# An antibody Fv against a Paenibacillus lipocalin-like protein

The surface covered on this target, a lipocalin-like domain-containing protein from Paenibacillus, comprised an N-terminal segment with a short helix, an acidic loop, and strands mixing charged and hydrophobic side chains.

Target sequence: MKQLQKEVFGIWRHSYEEDDEDITVFRPAGYSFAPSRGRDRLEIKPDGTFERSVPARGDGLDTISGEWKLEENNQIKFNYDSKGSSPQKVEITECSDDILKVRKV

Starting Fv: VH: EVQLLESGGGLVQPGGSLRLSCAASGFSVSKNHMSWVRQAPGKGLEWVSAIYFVSSDTYYADSVKGRFTISRDNSKNTLYLQMNSLRAEDTAVYYCAKGVVYFDYWGQGTLVTVSS VL: DIQMTQSPSSLSASVGDRVTITCRASQSVSDLLNWYQQKPGKAPKLLIYAVDYLQSGVPSRFSGSGSGTDFTLTISSLQPEDFATYYCQQFSYNRIITFGQGTKVEIK

All structures and outcomes here were computed, and none was confirmed by experiment. Numbering runs sequentially along each chain, and residues without a heavy-chain or light-chain label belong to the target.

Initially, light-chain CDR-L1 lay along target Q3 to K6, while heavy-chain CDR-H2 met the strand carrying E67 and K69. Each mutant was compared with the working design, the best found up to that point.

## Light-chain S30R

Light-chain S30, in CDR-L1, hydrogen-bonded to target Q3 and the L4 backbone. With arginine there, predicted affinity fell sharply. No reliable pose emerged, perhaps because the long side chain could not reproduce serine's close-range bonding.

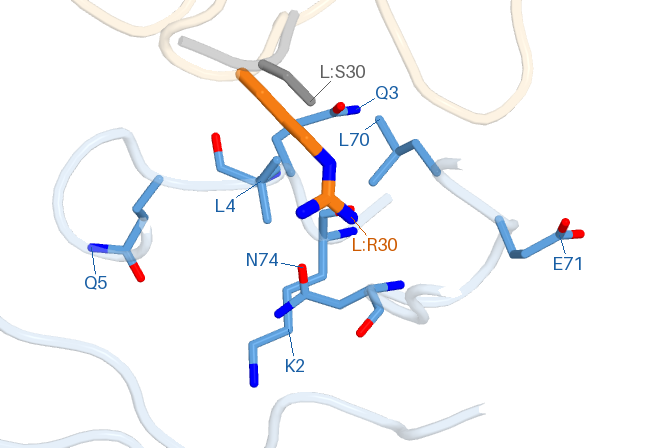
Light-chain S30R laid onto the earlier pose near target Q3, L4 and L70, with the old side chain gray, the new one orange and target residues blue. Here and below, any dashes link polar atoms that lie close in one sampled model; the text goes by what most predictions agree on, which may be fewer bonds.

## Light-chain Y53R

Light-chain Y53, in CDR-L2, only grazed target K6 and F9. The modelled verdict on Y53R was an improved binder, and it became the working design. Arginine hydrogen-bonded to the F9 backbone, suggesting that a long, flexible donor reached a partner tyrosine had left unused.

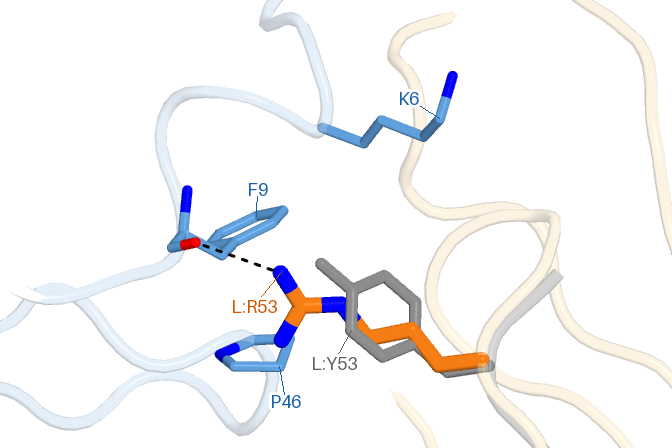
Light-chain Y53R with target K6, F9 and P46.

## Light-chain V29I

Light-chain V29, in CDR-L1, made marginal contact with target Q3. The predicted effect of V29I was neutral, and valine stayed. Isoleucine remained equally peripheral, its extra carbon apparently finding little to pack against on the target.

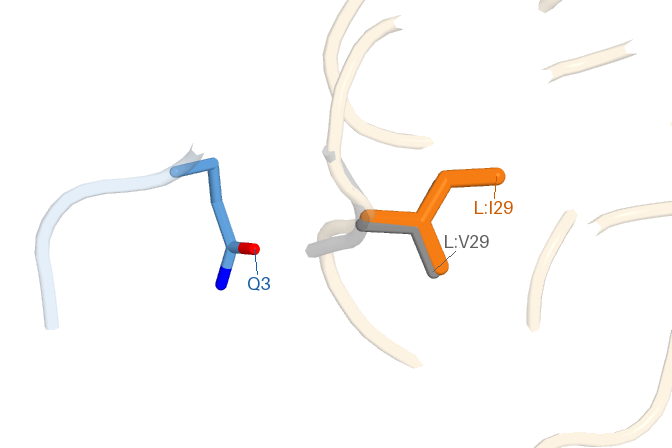
Light-chain V29I beside target Q3.

## Heavy-chain F53Y

Heavy-chain F53, in CDR-H2, rested against target T49 and E67, its backbone hydrogen-bonded to E67. Computed binding strength for F53Y seemed level with the working design, which was retained. Tyrosine kept that bond, added one to the G66 backbone, and shifted its packing to G66 and D81, probably an even exchange.

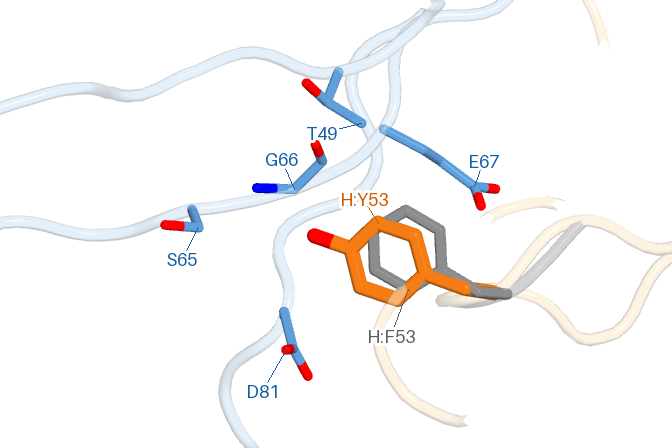
Heavy-chain F53Y among target T49, G66, E67 and D81.

## Light-chain S28N

Light-chain S28, in CDR-L1, hydrogen-bonded to target Q3 through its backbone. S28N was predicted to be neutral for binding and was not adopted. Asparagine made the same bond, as expected of a contact that does not use the side chain.

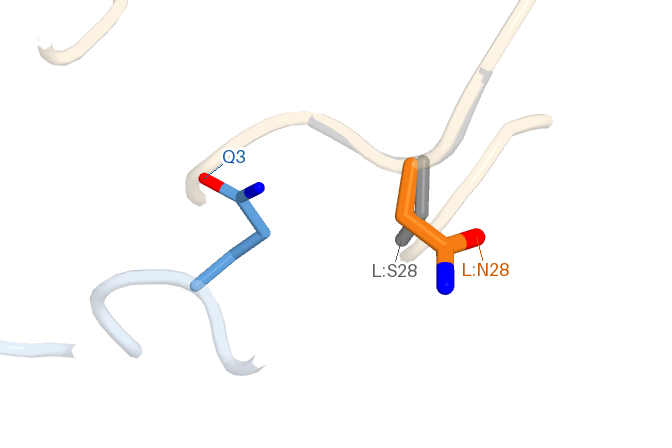
Light-chain S28N beside target Q3.

## Heavy-chain Y52L + heavy-chain V54A + light-chain Y93F

Heavy-chain Y52 lay against target E67 and K69, and heavy-chain V54 against G66, E67, N79 and D81. Light-chain Y93, in CDR-L3, covered L70 to E72. Predicted affinity dropped steeply, and the mutant was discarded.

Leucine lost K69, alanine lost G66, and phenylalanine merely brushed L70. Heavy-chain S55 also lost its hydrogen bond to K69. Smaller side chains plausibly loosened the fit, though no single substitution could be blamed.

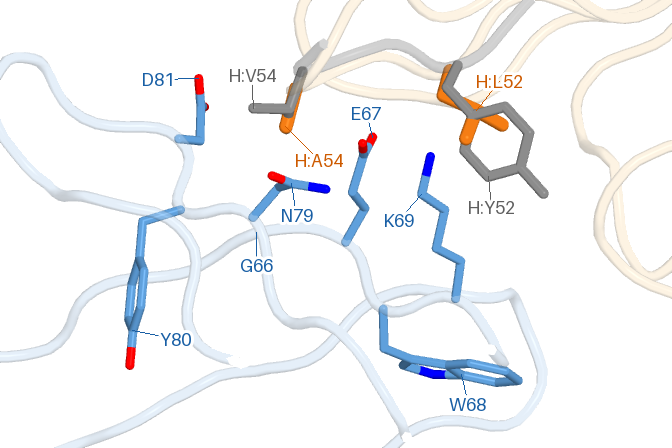
Heavy-chain V54A + Y52L with target G66, E67, K69, N79 and D81.

## Heavy-chain F53I + light-chain S30R + light-chain D31E

Heavy-chain F53 contacted target T49 and E67, while light-chain S30 and D31 together followed Q3 to K6. The model indicated a severely impaired binder, which was rejected.

Glutamate preserved aspartate's contacts, including the like-charge approach to E7. Arginine reached L70 and E71 but gave up L4. Isoleucine kept only the backbone bond to E67, and the salt bridge from heavy-chain K31 to D81 disappeared. Given its effect alone, light-chain S30R probably contributed heavily.

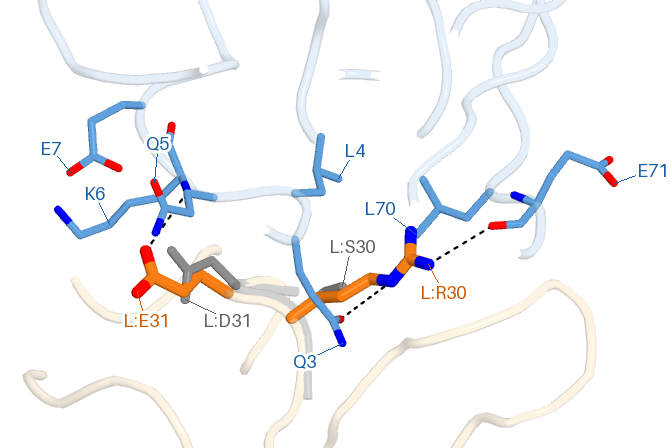
Light-chain D31E + S30R with target Q3 to E7, L70 and E71.

## Heavy-chain Y52W + heavy-chain F53L + light-chain S30T

Heavy-chain Y52 and F53 together covered target T49, E67 and K69, and light-chain S30 bonded to Q3 and L4. The computed effect on binding was detrimental, so the working design stood.

Tryptophan retained tyrosine's contacts, but leucine lost the ring's packing, and the bridge to D81 again vanished. Threonine touched Q3, L4 and L70 without serine's hydrogen bonds, suggesting that a hydroxyl alone was insufficient, although the substitutions were not separated.

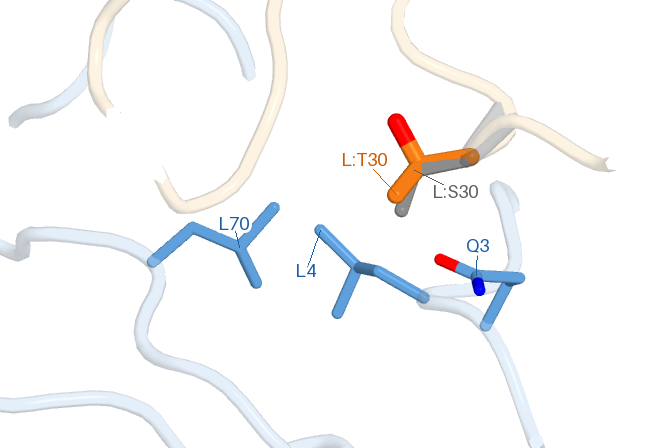
Light-chain S30T with target Q3, L4 and L70.

## Heavy-chain V101I

Heavy-chain V101, in CDR-H3, sat against target D47. Predicted binding strength for V101I was higher, and the substitution joined light-chain R53 in the working design. Isoleucine reached W68, whose indole ring probably offered a better hydrophobic partner than the aspartate.

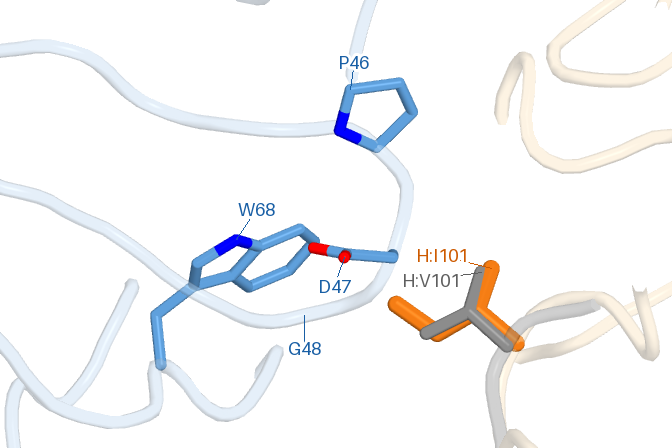
Heavy-chain V101I with target D47, G48 and W68.

## Light-chain V29I on the heavy-chain I101 background

Light-chain V29 still lay at the fringe of target Q3. V29I was again predicted to be neutral and was left out. Isoleucine made only the same glancing contact.

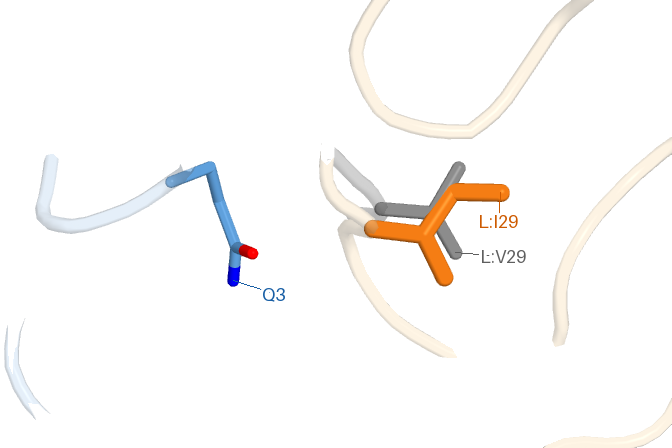
Light-chain V29I next to target Q3.

## Heavy-chain Y52E + heavy-chain F53N + light-chain F91I

Heavy-chain Y52 and F53 spanned target T49, G66, E67 and K69, whereas light-chain F91, in CDR-L3, scarcely met L70. Modelled affinity fell, and the mutant was set aside.

Glutamate formed a salt bridge with K69 but also approached the like-charged E67. Asparagine kept only the backbone bond, and isoleucine stayed marginal. Heavy-chain H33 lost G48 and heavy-chain K31 lost D81. The new charge pair seemingly could not offset repulsion and lost packing.

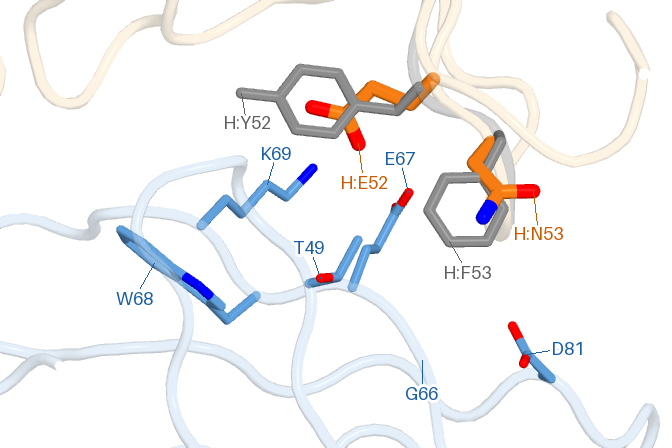
Heavy-chain F53N + Y52E with target T49, G66, E67, K69 and D81.

## Light-chain S30I

Light-chain S30 used both backbone and side chain to bond with target Q3 and L4. S30I was predicted to be an impaired binder, and serine stayed. Isoleucine packed against both residues but retained only its backbone bond to Q3. Nonpolar contact apparently substituted poorly for the small hydroxyl side chain.

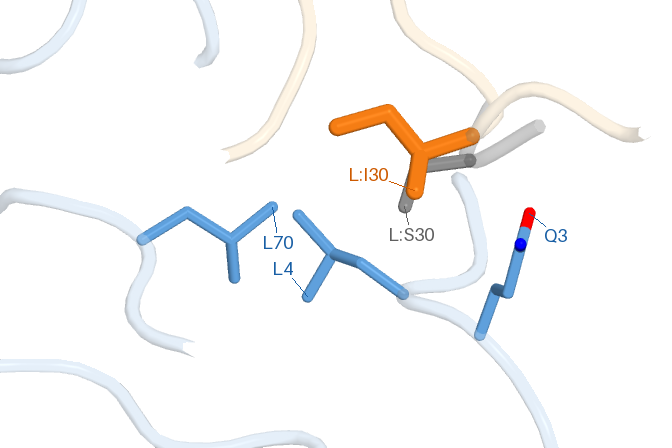
Light-chain S30I with target Q3, L4 and L70.

## Light-chain L32D

Light-chain L32, in CDR-L1, nestled among target L4, F9 and W68. The predicted effect of L32D was strongly detrimental, and it was dropped. The model could not place the mutant with confidence. Burying a carboxylate in this hydrophobic patch would probably cost hydration without supplying a countercharge.

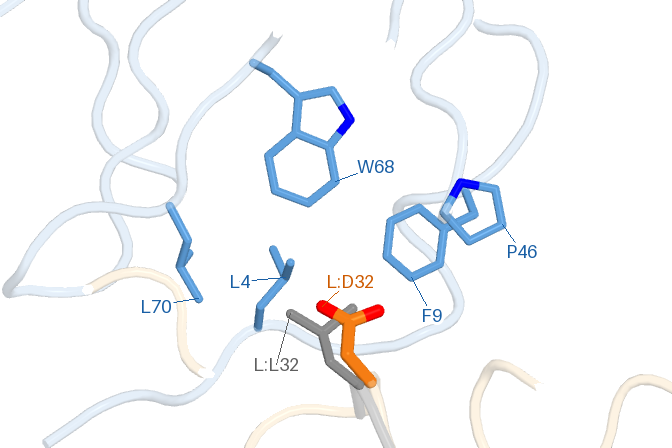
Light-chain L32D laid onto the earlier pose near target L4, F9 and W68.

## Heavy-chain F53Q + light-chain S30V + light-chain R53Y

Heavy-chain F53 lay on target T49, G66 and E67, light-chain S30 bonded to Q3 and L4, and light-chain R53 to the F9 backbone. Computed binding strength was far below that of the working design, which was kept.

Glutamine lost the ring's packing, valine made no hydrogen bonds, and the restored tyrosine hardly reached F9. The bridge to D81 was also absent. These losses probably accumulated, the reversion undoing an earlier gain.

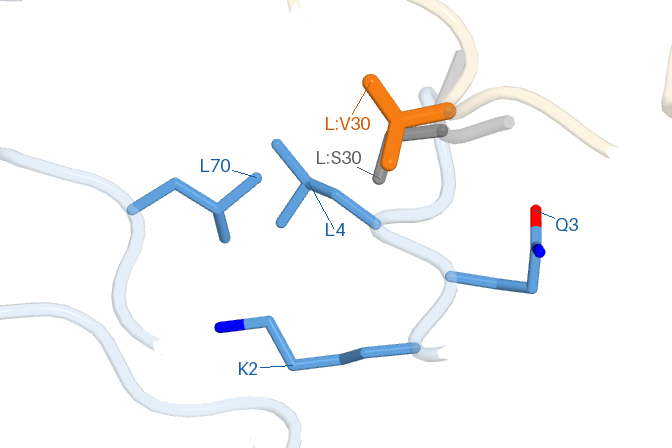
Light-chain S30V with target Q3, L4 and L70.

## Light-chain V29I + F91H + R95Q

Light-chain V29 and F91 skimmed target Q3 and L70, respectively. Light-chain R95, in CDR-L3, formed a salt bridge with E71 and bonded to the L70 backbone, but pressed against the positively charged K69. The combination was predicted to benefit binding and became the working design.

Isoleucine remained peripheral, and neither histidine nor glutamine held a steady target contact. Relief of repulsion with K69 may have outweighed the lost bonds, but the contacts did not clearly explain the gain, and neither light-chain F91H nor R95Q was tested alone.

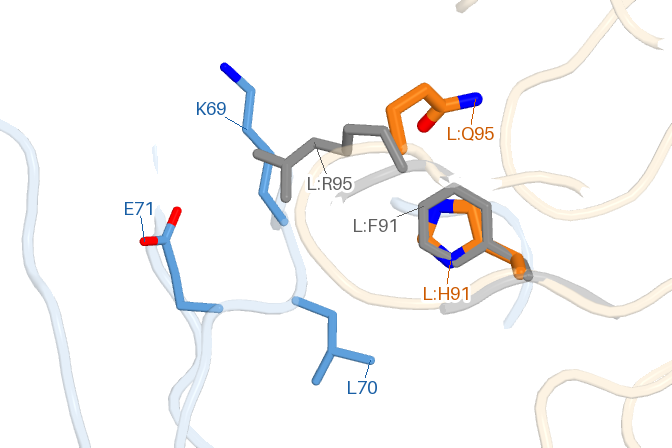
Light-chain R95Q + F91H with target K69, L70 and E71.

## Heavy-chain Y59W

Heavy-chain Y59, in CDR-H2, hydrogen-bonded to target K69. With Y59W, predicted affinity stayed level, and tyrosine was retained. Tryptophan made no persistent contact, suggesting that the bond was dispensable, perhaps because heavy-chain S55 and D57 also engaged K69.

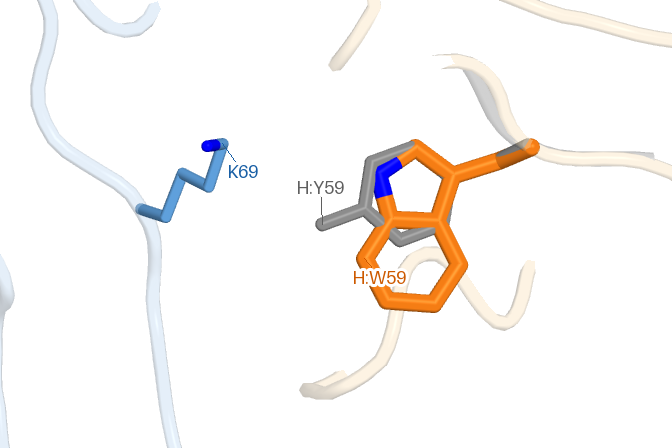
Heavy-chain Y59W near target K69.

## The final design and the target's preferences

The best design carried heavy-chain V101I and light-chain V29I + Y53R + F91H + R95Q. Its interface was confidently modelled, and its predicted binding was far better than at the start.

Final Fv: VH: EVQLLESGGGLVQPGGSLRLSCAASGFSVSKNHMSWVRQAPGKGLEWVSAIYFVSSDTYYADSVKGRFTISRDNSKNTLYLQMNSLRAEDTAVYYCAKGVIYFDYWGQGTLVTVSS VL: DIQMTQSPSSLSASVGDRVTITCRASQSISDLLNWYQQKPGKAPKLLIYAVDRLQSGVPSRFSGSGSGTDFTLTISSLQPEDFATYYCQQHSYNQIITFGQGTKVEIK

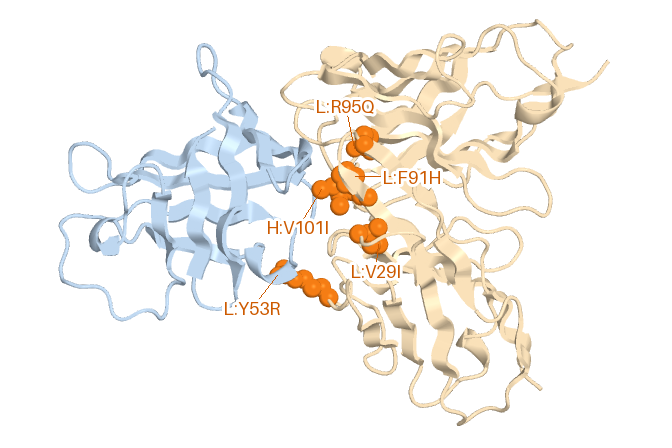
The final complex, with the target pale blue, the binder pale orange and side chains differing from the start as orange spheres.

The predictions favored hydrophobic side chains around target L4, F9 and W68, supplied by light-chain L32 and heavy-chain I101. Exposed target backbone suited hydrogen-bond donors of appropriate reach: small light-chain S30 at L4, and long light-chain R53 at F9.

Along the G66 to K69 strand, the favored designs kept aromatic rings at heavy-chain 52 and 53, heavy-chain V54, and the CDR-H2 backbone bonds to E67. Every mutant without a ring at heavy-chain 53 lost the salt bridge from heavy-chain K31 to D81, although all carried other substitutions. Light-chain 28 and 29 and heavy-chain 59 tolerated conservative changes.

The predictions argued against enlarging light-chain S30 or placing an acid at light-chain 32 and, more tentatively, against shrinking the CDR-H2 side chains or putting like charges beside target E67 and K69.